# Replacements in a minibinder against a DUF2190 domain-containing protein

The target was a DUF2190 domain-containing protein from Alphaproteobacteria.

Target sequence: MSIRRPNPNTLITGPNDIVDLGGGVAGASITVGAENTNVRAIAIQLKDGQGNDLAVRASVEIAVFADANGDAFVATGGSTGIAVGTDGALLTIVAKKLFRAVSEADGDIDLTWTDTGTEAAYLGVILPSGKVIISAALTNT

Starting binder, 78 residues: SSDRLVDKMLKFIAEMNRKFVANGGLSPEEEEEFKEEFLRYAEEMGDEEFLREVREVFENSPSLNEVFNGLFDILIAR

Predicted structure:
Amino acid sequence: MSIRRPNPNTLITGPNDIVDLGGGVAGASITVGAENTNVRAIAIQLKDGQGNDLAVRASVEIAVFADANGDAFVATGGSTGIAVGTDGALLTIVAKKLFRAVSEADGDIDLTWTDTGTEAAYLGVILPSGKVIISAALTNT
Amino acid sequence: SSDRLVDKMLKFIAEMNRKFVANGGLSPEEEEEFKEEFLRYAEEMGDEEFLREVREVFENSPSLNEVFNGLFDILIAR
């Protein structure tokens, strides 16, 4: 029998029993900071399958929703809207609404939300599984 | 370090993507400058297989959007 090593974050416990130990992104925590002159900091920490901080560079999709259930995209997407801060990188898929994000090697993504208006907005992190994790409101005053 | 260079390259791709989105594309001059500068970063990595992958993305992608995503993919795989 040859020894096979799938992803180093995957445990095979039996022929029909595979546990993902955090080889892929299985969760995220999203922290929305207080508004400071129309800007909020958004800190995203990607998580493995055991709820630990991801310790590898990884990619997720970022959506900007108009509601806390993620039923619709924002109409405008703020003034500047979502931008990358100190950690991470973004590619735009749909302007203001949908992005591909890449974390630092420690699983961190730092974004900002900038809106001079009061548009209702929520950040959704879309995991590879299709699970969507939705932030607290981004809405400015 | 190698992680810092990867981060620089990802951020450079993202910057060019923002310009592409804002301006509805890149001029031929801007596209060539992007390619040349990215290749200089890729050479700095010191990995011939990676450099070959980068060149293939530029040569084989039918659009700049596919270039942006292809370069992201190979950098994330590092």
């Amino acid at each position: 029998m040859s020894i096979r090593r799938p992803n180093p974050n995957t445990l095979i416990t039996g022929p029909n029993d595979i546990v993902d130990l955090g080889g892929g992104v299985a969760g995220a925590s999203i922290t929305v900071g207080a508004e400071n002159t129309n800007v909020r900091a958004i800190a995203i920490q990607l998580k493995d399958g055991q709820g630990n901080d991801l310790a590898v560079r990884a990619s997720v999709e970022i959506a900007v929703f108009a509601d806390a259930n993620g039923d619709a995209f924002v109409a405008t997407g703020g003034s500047t809207g979502i931008a990358v801060g100190t950690d991470g990188a973004l590619l735009t898929i749909v302007a203001k609404k949908l992005f591909r994000a890449v974390s630092e090697a420690d699983g961190d993504i730092d974004l900002t939300w900038t809106d001079t208006g009061t548009e209702a907005a929520y950040l959704g992190v879309i995991l590879p599984s299709g699970k969507v994790i939705i932030s607290a409101a981004l809405t400015n005053t | 370090s190698s992680d810092r260079l990867v981060d620089k390259m990802l951020k450079f791709i993202a910057e060019m993507n923002r310009k592409f989105v804002a301006n509805g594309g890149l001029s031929p001059e801007e596209e060539e400058e992007f390619k040349e500068e990215f290749l200089r970063y890729a050479e700095e990595m010191g990995d011939e297989e990676f450099l070959r992958e980068v060149r293939e993305v530029f040569e084989n992608s039918p659009s700049l959007n596919e270039v942006f995503n292809g370069l992201f993919d190979i950098l994330i795989a590092r």

Every structure and binding outcome described here was predicted by computation, and none was measured.

Round 1. The A14M/N17R variant was predicted to bind far less tightly than the starting design. In the binder's first helix, A14 had only grazed target A89, L90 and L91, while N17 had rested against L91 and hydrogen-bonded to the backbone of T92. The variant could not be placed with confidence. Longer side chains may have crowded this strand, but the two effects could not be separated.

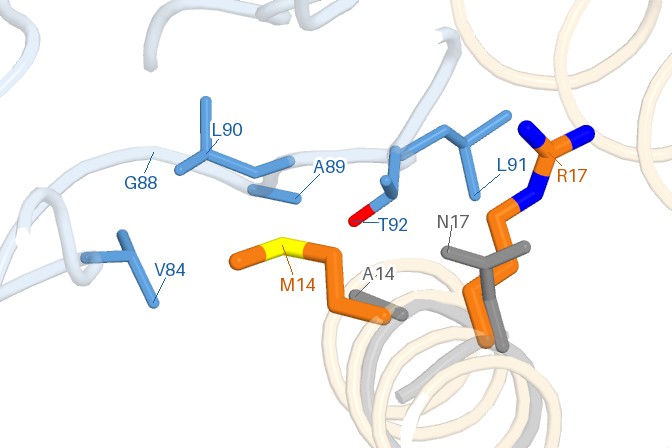
A14M/N17R laid onto the earlier pose near target A89, L90, L91 and T92, with old side chains gray, new ones orange and target residues blue. Only one of the repeated predictions is pictured each time, with dashes for its possible hydrogen bonds; the discussion ignores those that don't recur across predictions.

Round 2. D3N/F72R appeared severely detrimental to predicted binding. Binder D3 had made only glancing contact with target R57 and A105, whereas F72, in the fourth helix, had covered A89, L91, R100 and V102. No reliable pose emerged. Arginine would put a positive charge on a largely nonpolar patch beside target R100, a plausible problem, although D3N may also have contributed.

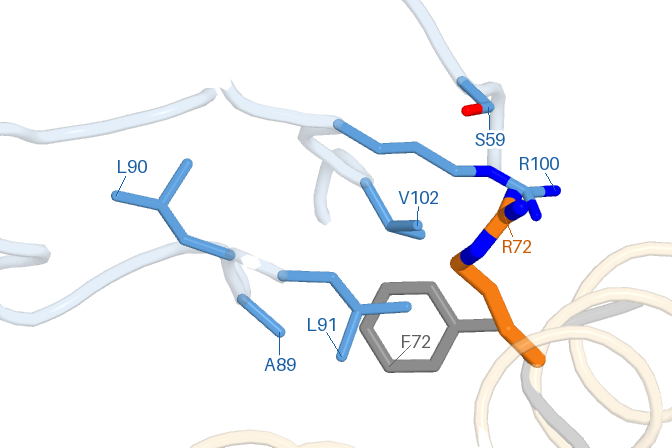
F72R laid onto the earlier pose, near target A89, L91, R100 and V102.

Round 3. For V6H, predicted binding was much lower. Binder V6 had leaned on target R57, and histidine kept that contact while adding a hydrogen bond. Binder N17 and I76 also gained packing against target T92 and S59, respectively. These contacts did not explain the loss, a reminder that an extra hydrogen bond need not improve an interface.

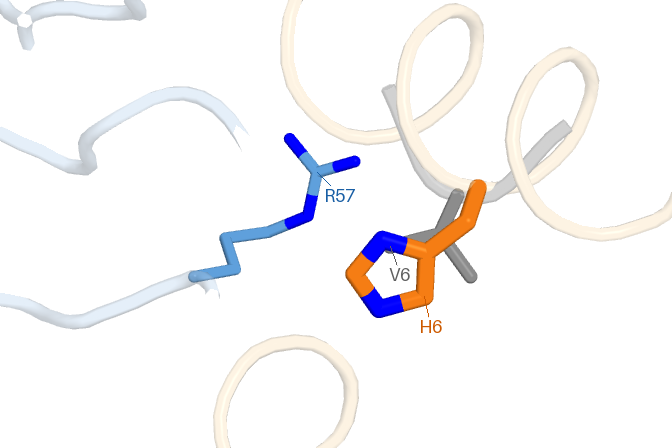
V6H beside target R57, with the old binder laid onto the new pose.

Round 4. Judged against the best design so far, still the starting one, L10Q greatly diminished predicted binding. Binder L10, in the first helix, had packed against target R57, and with glutamine the model found no dependable pose. A polar amide may have been costly here, because a buried amide needs hydrogen-bond partners to replace the water it gives up.

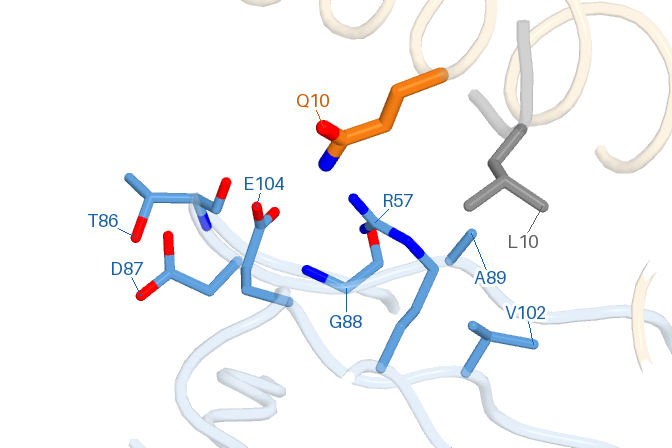
L10Q laid onto the earlier pose, near target R57, A89, V102 and E104.

Round 5. The L10G/F68Y variant was expected to bind far less tightly than the best design so far. Binder L10 had lain against target R57, and F68, in the fourth helix, against L91. The variant's position on the target was uncertain. Glycine removes the side chain and tends to destabilize helices, while tyrosine brings a hydroxyl to a nonpolar contact, so either could have been responsible.

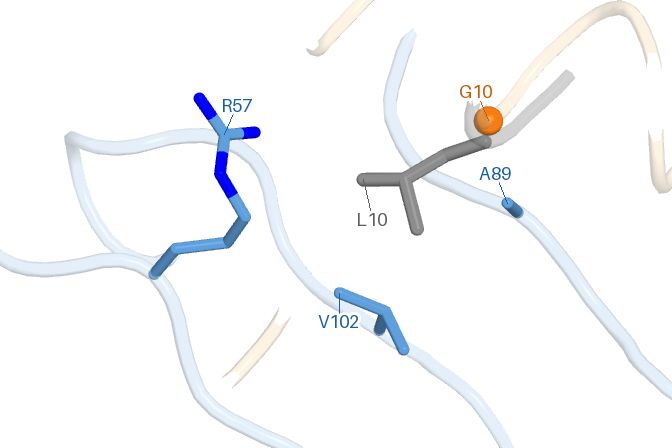
L10G laid onto the earlier pose, near target R57, A89 and V102.

Round 6. F68M/F72L appeared strongly detrimental to binding in the model. Binder M68 only brushed target L91, where F68 had packed. L72 retained target R100 and V102 but gave up A89 and L91. Both replacements thus withdrew from L91, suggesting that this nonpolar side chain needed to stay covered.

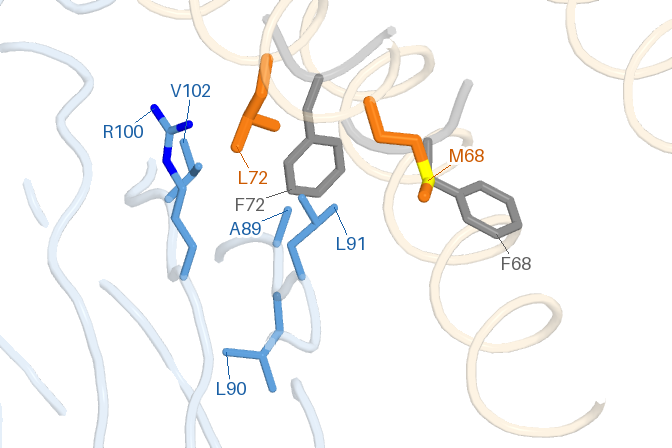
F68M/F72L near target A89, L91, R100 and V102.

Round 7. For D73Q, computed binding was far lower. Binder D73, in the fourth helix, had formed a salt bridge with target R100, but the neutral glutamine made no lasting contact. The pose shifted, and binder N69 lost its hydrogen bond to R100 while binder K11 lost its salt bridge to target E104. The negative charge may have helped hold the binder in register.

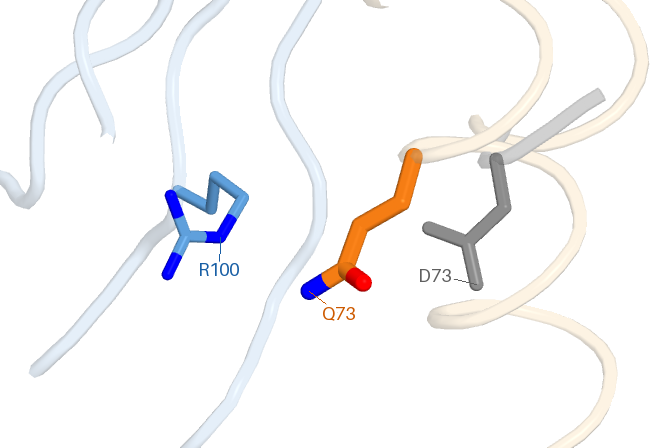
D73Q beside target R100.

Round 8. Compared with the best design so far, N17Y sharply reduced predicted binding. Binder N17 had combined packing on target L91 with a hydrogen bond to the T92 backbone, and the tyrosine variant had no trustworthy pose. Together with round 1, this suggested that a compact amide suited the strand better than a long or bulky side chain.

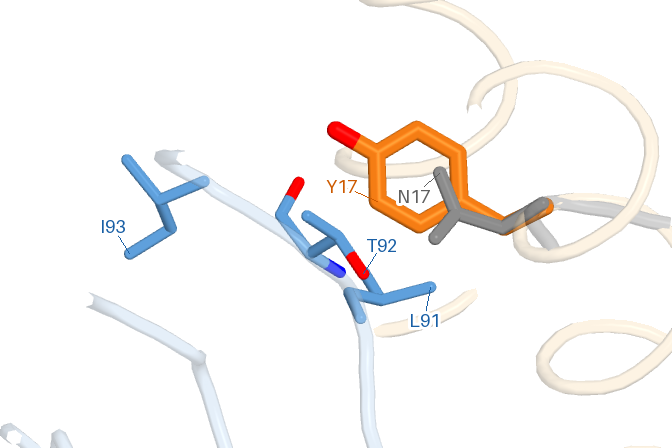
N17Y laid onto the earlier pose, near target L91, T92 and I93.

Round 9. The M16Y/N69Q variant was predicted to bind less tightly than the best design so far. Binder position 16 had no consistent target contact with either side chain. Q69 kept the hydrogen bond that N69 had made to target R100, but neighboring binder F68 lost its packing on target L91. That loss echoed round 6, although it could not be assigned to either replacement.

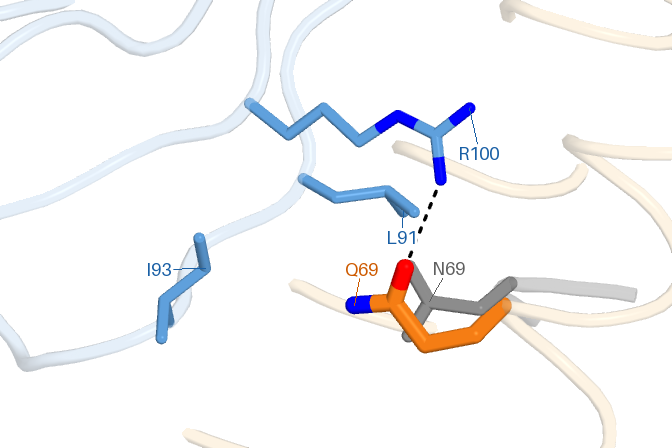
N69Q near target L91, I93 and R100.

Round 10. L10W/D73T appeared highly detrimental to predicted binding. Binder W10 packed against target V102 instead of R57, and T73 offered target R100 a hydrogen bond in place of the salt bridge. The backbone of binder N69 gained a hydrogen bond to R100. However, binder V6 and I76 lost their packing on target R57 and V102, respectively, and the salt bridge from binder K11 to target E104 broke. Both the added bulk and the missing charge may have mattered.

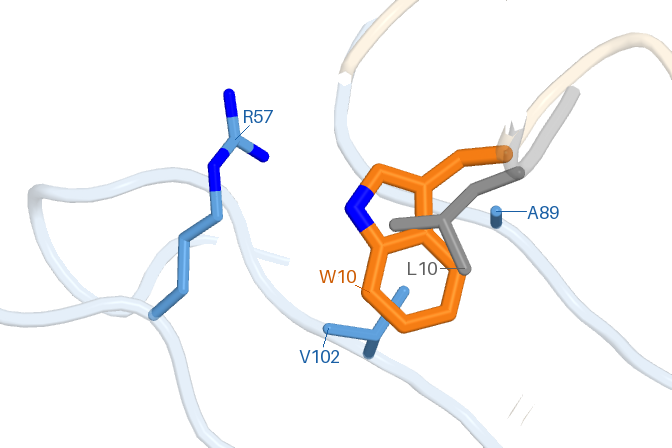
L10W near target R57, A89 and V102, with the old binder laid onto the new pose.

Round 11. For D73M, modelled binding was much lower. Methionine lay against target R100 without pairing with its charge, and binder K11 again lost its salt bridge to target E104. Glutamine, threonine and methionine had now all fared badly at binder position 73, two of them as single replacements. The simplest inference was that R100 needed a negatively charged partner there.

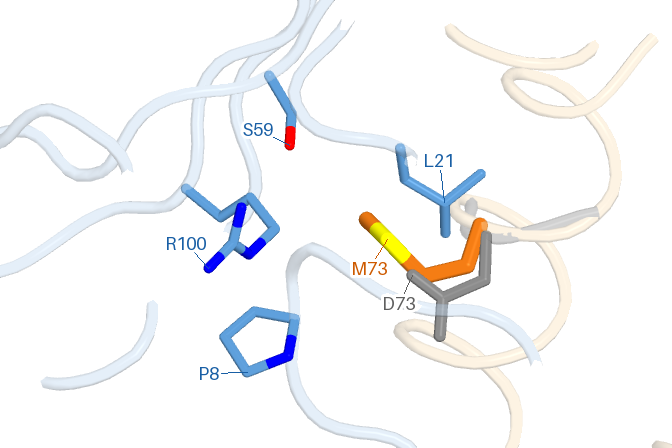
D73M near target L21, S59 and R100, with the old binder laid onto the new pose.

Round 12. Judged against the best design so far, L10W/N69E diminished predicted binding. Binder W10 reached target V102 as well as R57, and E69 exchanged a hydrogen bond to target R100 for a salt bridge while also packing on L91. Yet binder V6 left target R57, and binder K11 lost its salt bridge to target E104. Both losses had also accompanied tryptophan in round 10, hinting that its large ring displaced nearby contacts.

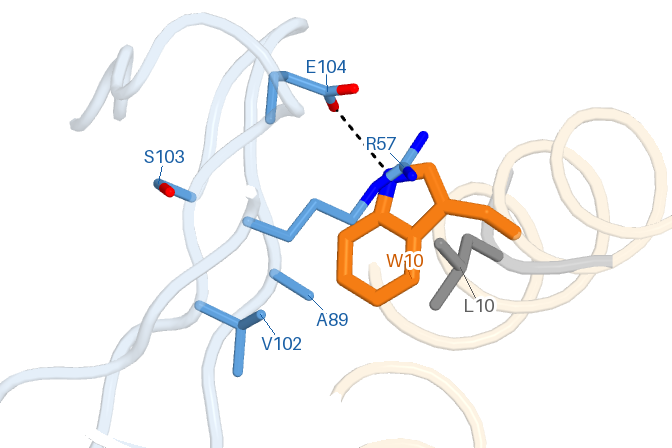
L10W near target R57, V102 and E104, with the old binder laid onto the new pose.

Round 13. Taken alone, V6T was predicted to bind about as tightly as the best design so far, and it was not kept. Binder T6 only skimmed target R57, against which valine had packed. Threonine shares valine's branched shape, which may explain why it was tolerated where the histidine ring was not.

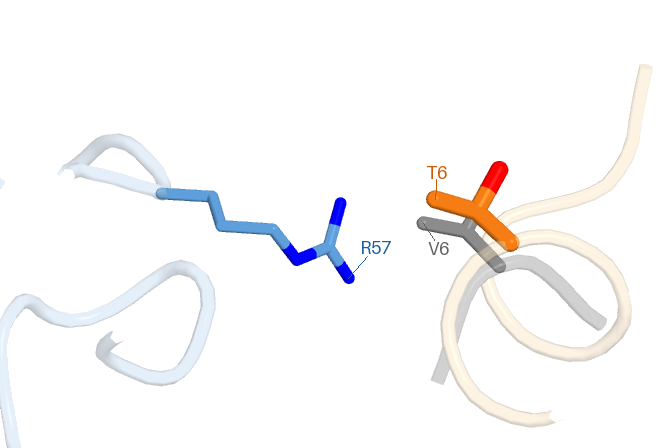
V6T beside target R57.

Round 14. F72M appeared beneficial to predicted binding and was carried forward in the new best design so far. Binder M72 packed against target L91 and V102, dropping the phenylalanine's packing on A89 and R100. A flexible, unbranched side chain may have fitted this nonpolar patch more comfortably than a rigid ring. Unlike the leucine of round 6, it also kept hold of L91.

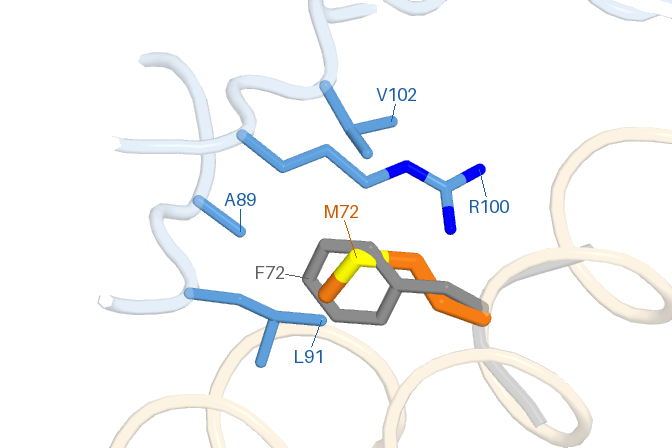
F72M near target A89, L91, R100 and V102, with the old binder laid onto the new pose.

Round 15. For I76M/A77F, predicted binding was lower than for the F72M design. In the binder's fourth helix, I76 had packed on target L21, R57 and V102, whereas M76 met S59 and V102. Binder A77 had touched target V19, but F77 lay against R4 instead, and the pose shifted. The longer side chains may have forced that movement, though their separate roles were unresolved.

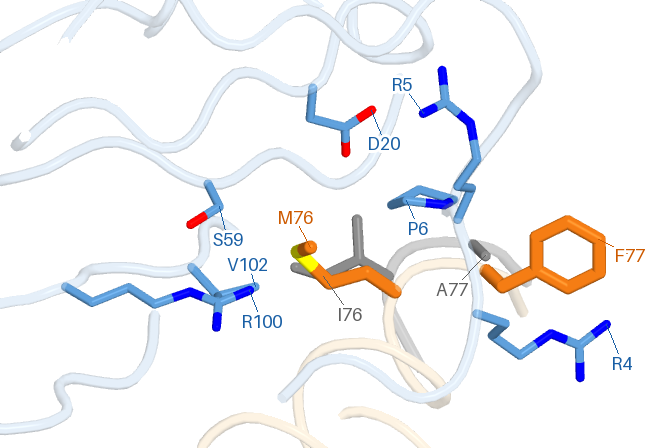
I76M/A77F near target R4, D20, S59 and V102.

Round 16. Against the best design so far, R18Q/I76M conferred greatly diminished binding in the model. Binder R18 had just reached target V84, and Q18 made no persistent contact. Binder M76 left target L21 and spread over R57, A58, S59 and V102, while binder A14 gained packing on target A89. The contacts gave no clear explanation, although both variants carrying M76 had now lost ground.

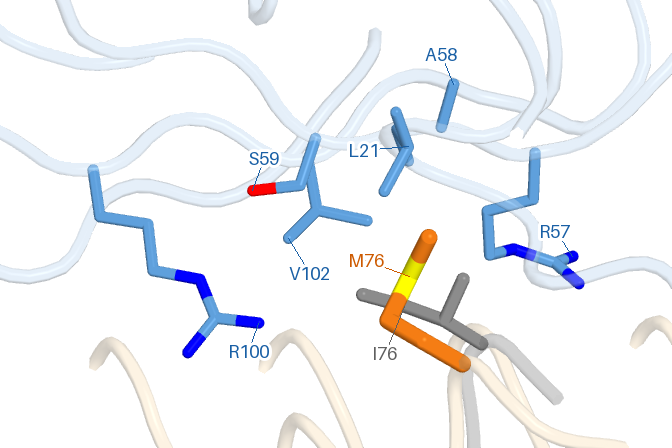
I76M near target L21, R57, A58, S59 and V102.

Round 17. The L10A/I76V variant was expected to bind more tightly than the best design so far, and both replacements joined F72M. In the F72M design, binder L10 had only grazed target R57, A89 and V102, and A10 kept just a light touch on A89. Binder V76 retained target R57 and V102 and traded L21 for A58. Binder D7 and A14 gained packing on target E104 and A89, respectively. Smaller side chains may have let the helices settle closer, but neither replacement could be credited alone.

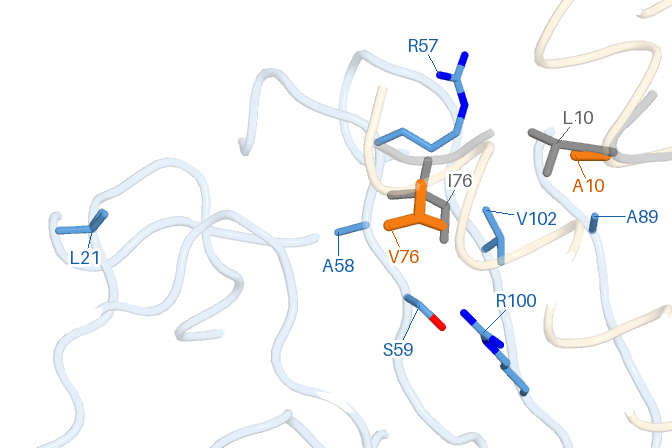
L10A/I76V near target L21, R57, A58, A89 and V102.

Round 18. V6I/A14S appeared beneficial to predicted binding relative to the round 17 design, and both replacements were kept. Binder I6 packed on target R57 as valine had. Binder S14 preserved the contact with target A89 and added a hydrogen bond to the L90 backbone, something a small hydroxyl can do in a tight space. Binder K11 lost its salt bridge to target E104 but gained a hydrogen bond to the G85 backbone. The benefit belonged to the pair, as neither was tested singly.

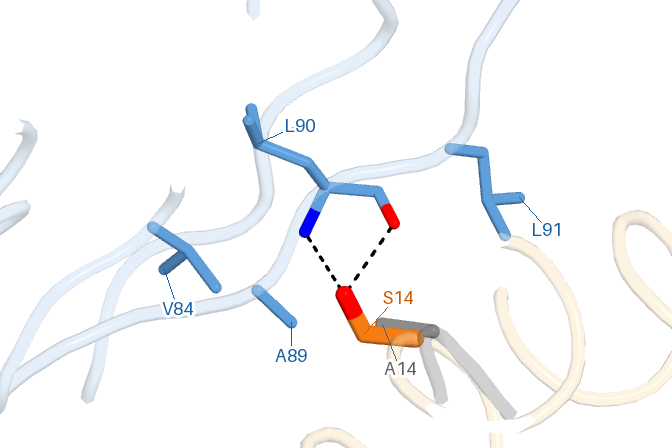
A14S near target V84, A89, L90 and L91.

The round 18 design was the best overall. It carried V6I/L10A/A14S/F72M/I76V, had a confidently modelled interface and was predicted to bind far better than the starting design.

Final sequence: SSDRLIDKMAKFISEMNRKFVANGGLSPEEEEEFKEEFLRYAEEMGDEEFLREVREVFENSPSLNEVFNGLMDILVAR

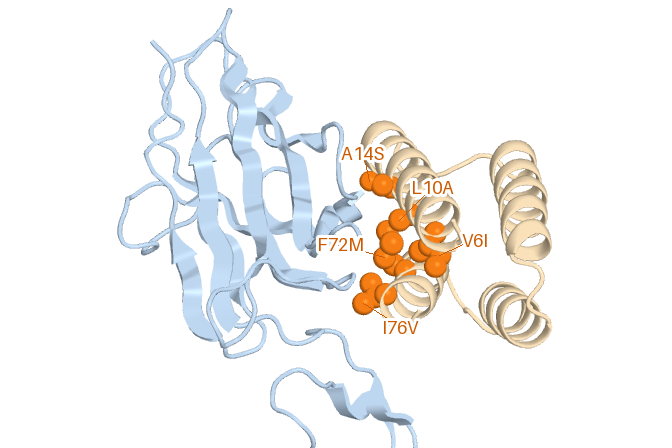
The whole final complex, with the target pale blue, the binder pale orange and side chains that differ from the start shown as orange spheres.

Along the binder's first helix, the predictions favored compact side chains facing the target's strand from A89 to T92. Binder A10 took up little room, S14 and N17 hydrogen-bonded to the backbone of target L90 and T92, and binder V21 packed on T92. Binder K11 bonded to the target loop backbone at G85, T86 and G88, and its earlier salt bridge to E104 seemed dispensable. Target R57 formed salt bridges with binder D3 and D7, although D7 also sat near the like charge of target E104. Binder position 6, beside R57, suited a branched side chain such as valine or isoleucine.

Along the fourth helix, the predictions favored nonpolar cover for target L91 and V102, supplied by binder F68, M72 and V76. Target R100 was served by a salt bridge from binder D73 and a hydrogen bond from N69. Single replacements gave the clearest support for methionine at 72, aspartate at 73 and asparagine at 17.

The predictions argued against removing the binder's charge at 73 and against histidine at 6, glutamine at 10 or tyrosine at 17. Less directly, from paired replacements, they disfavored tryptophan or glycine at 10, methionine at 14 or 76, arginine at 17 or 72, and changes that uncovered target L91.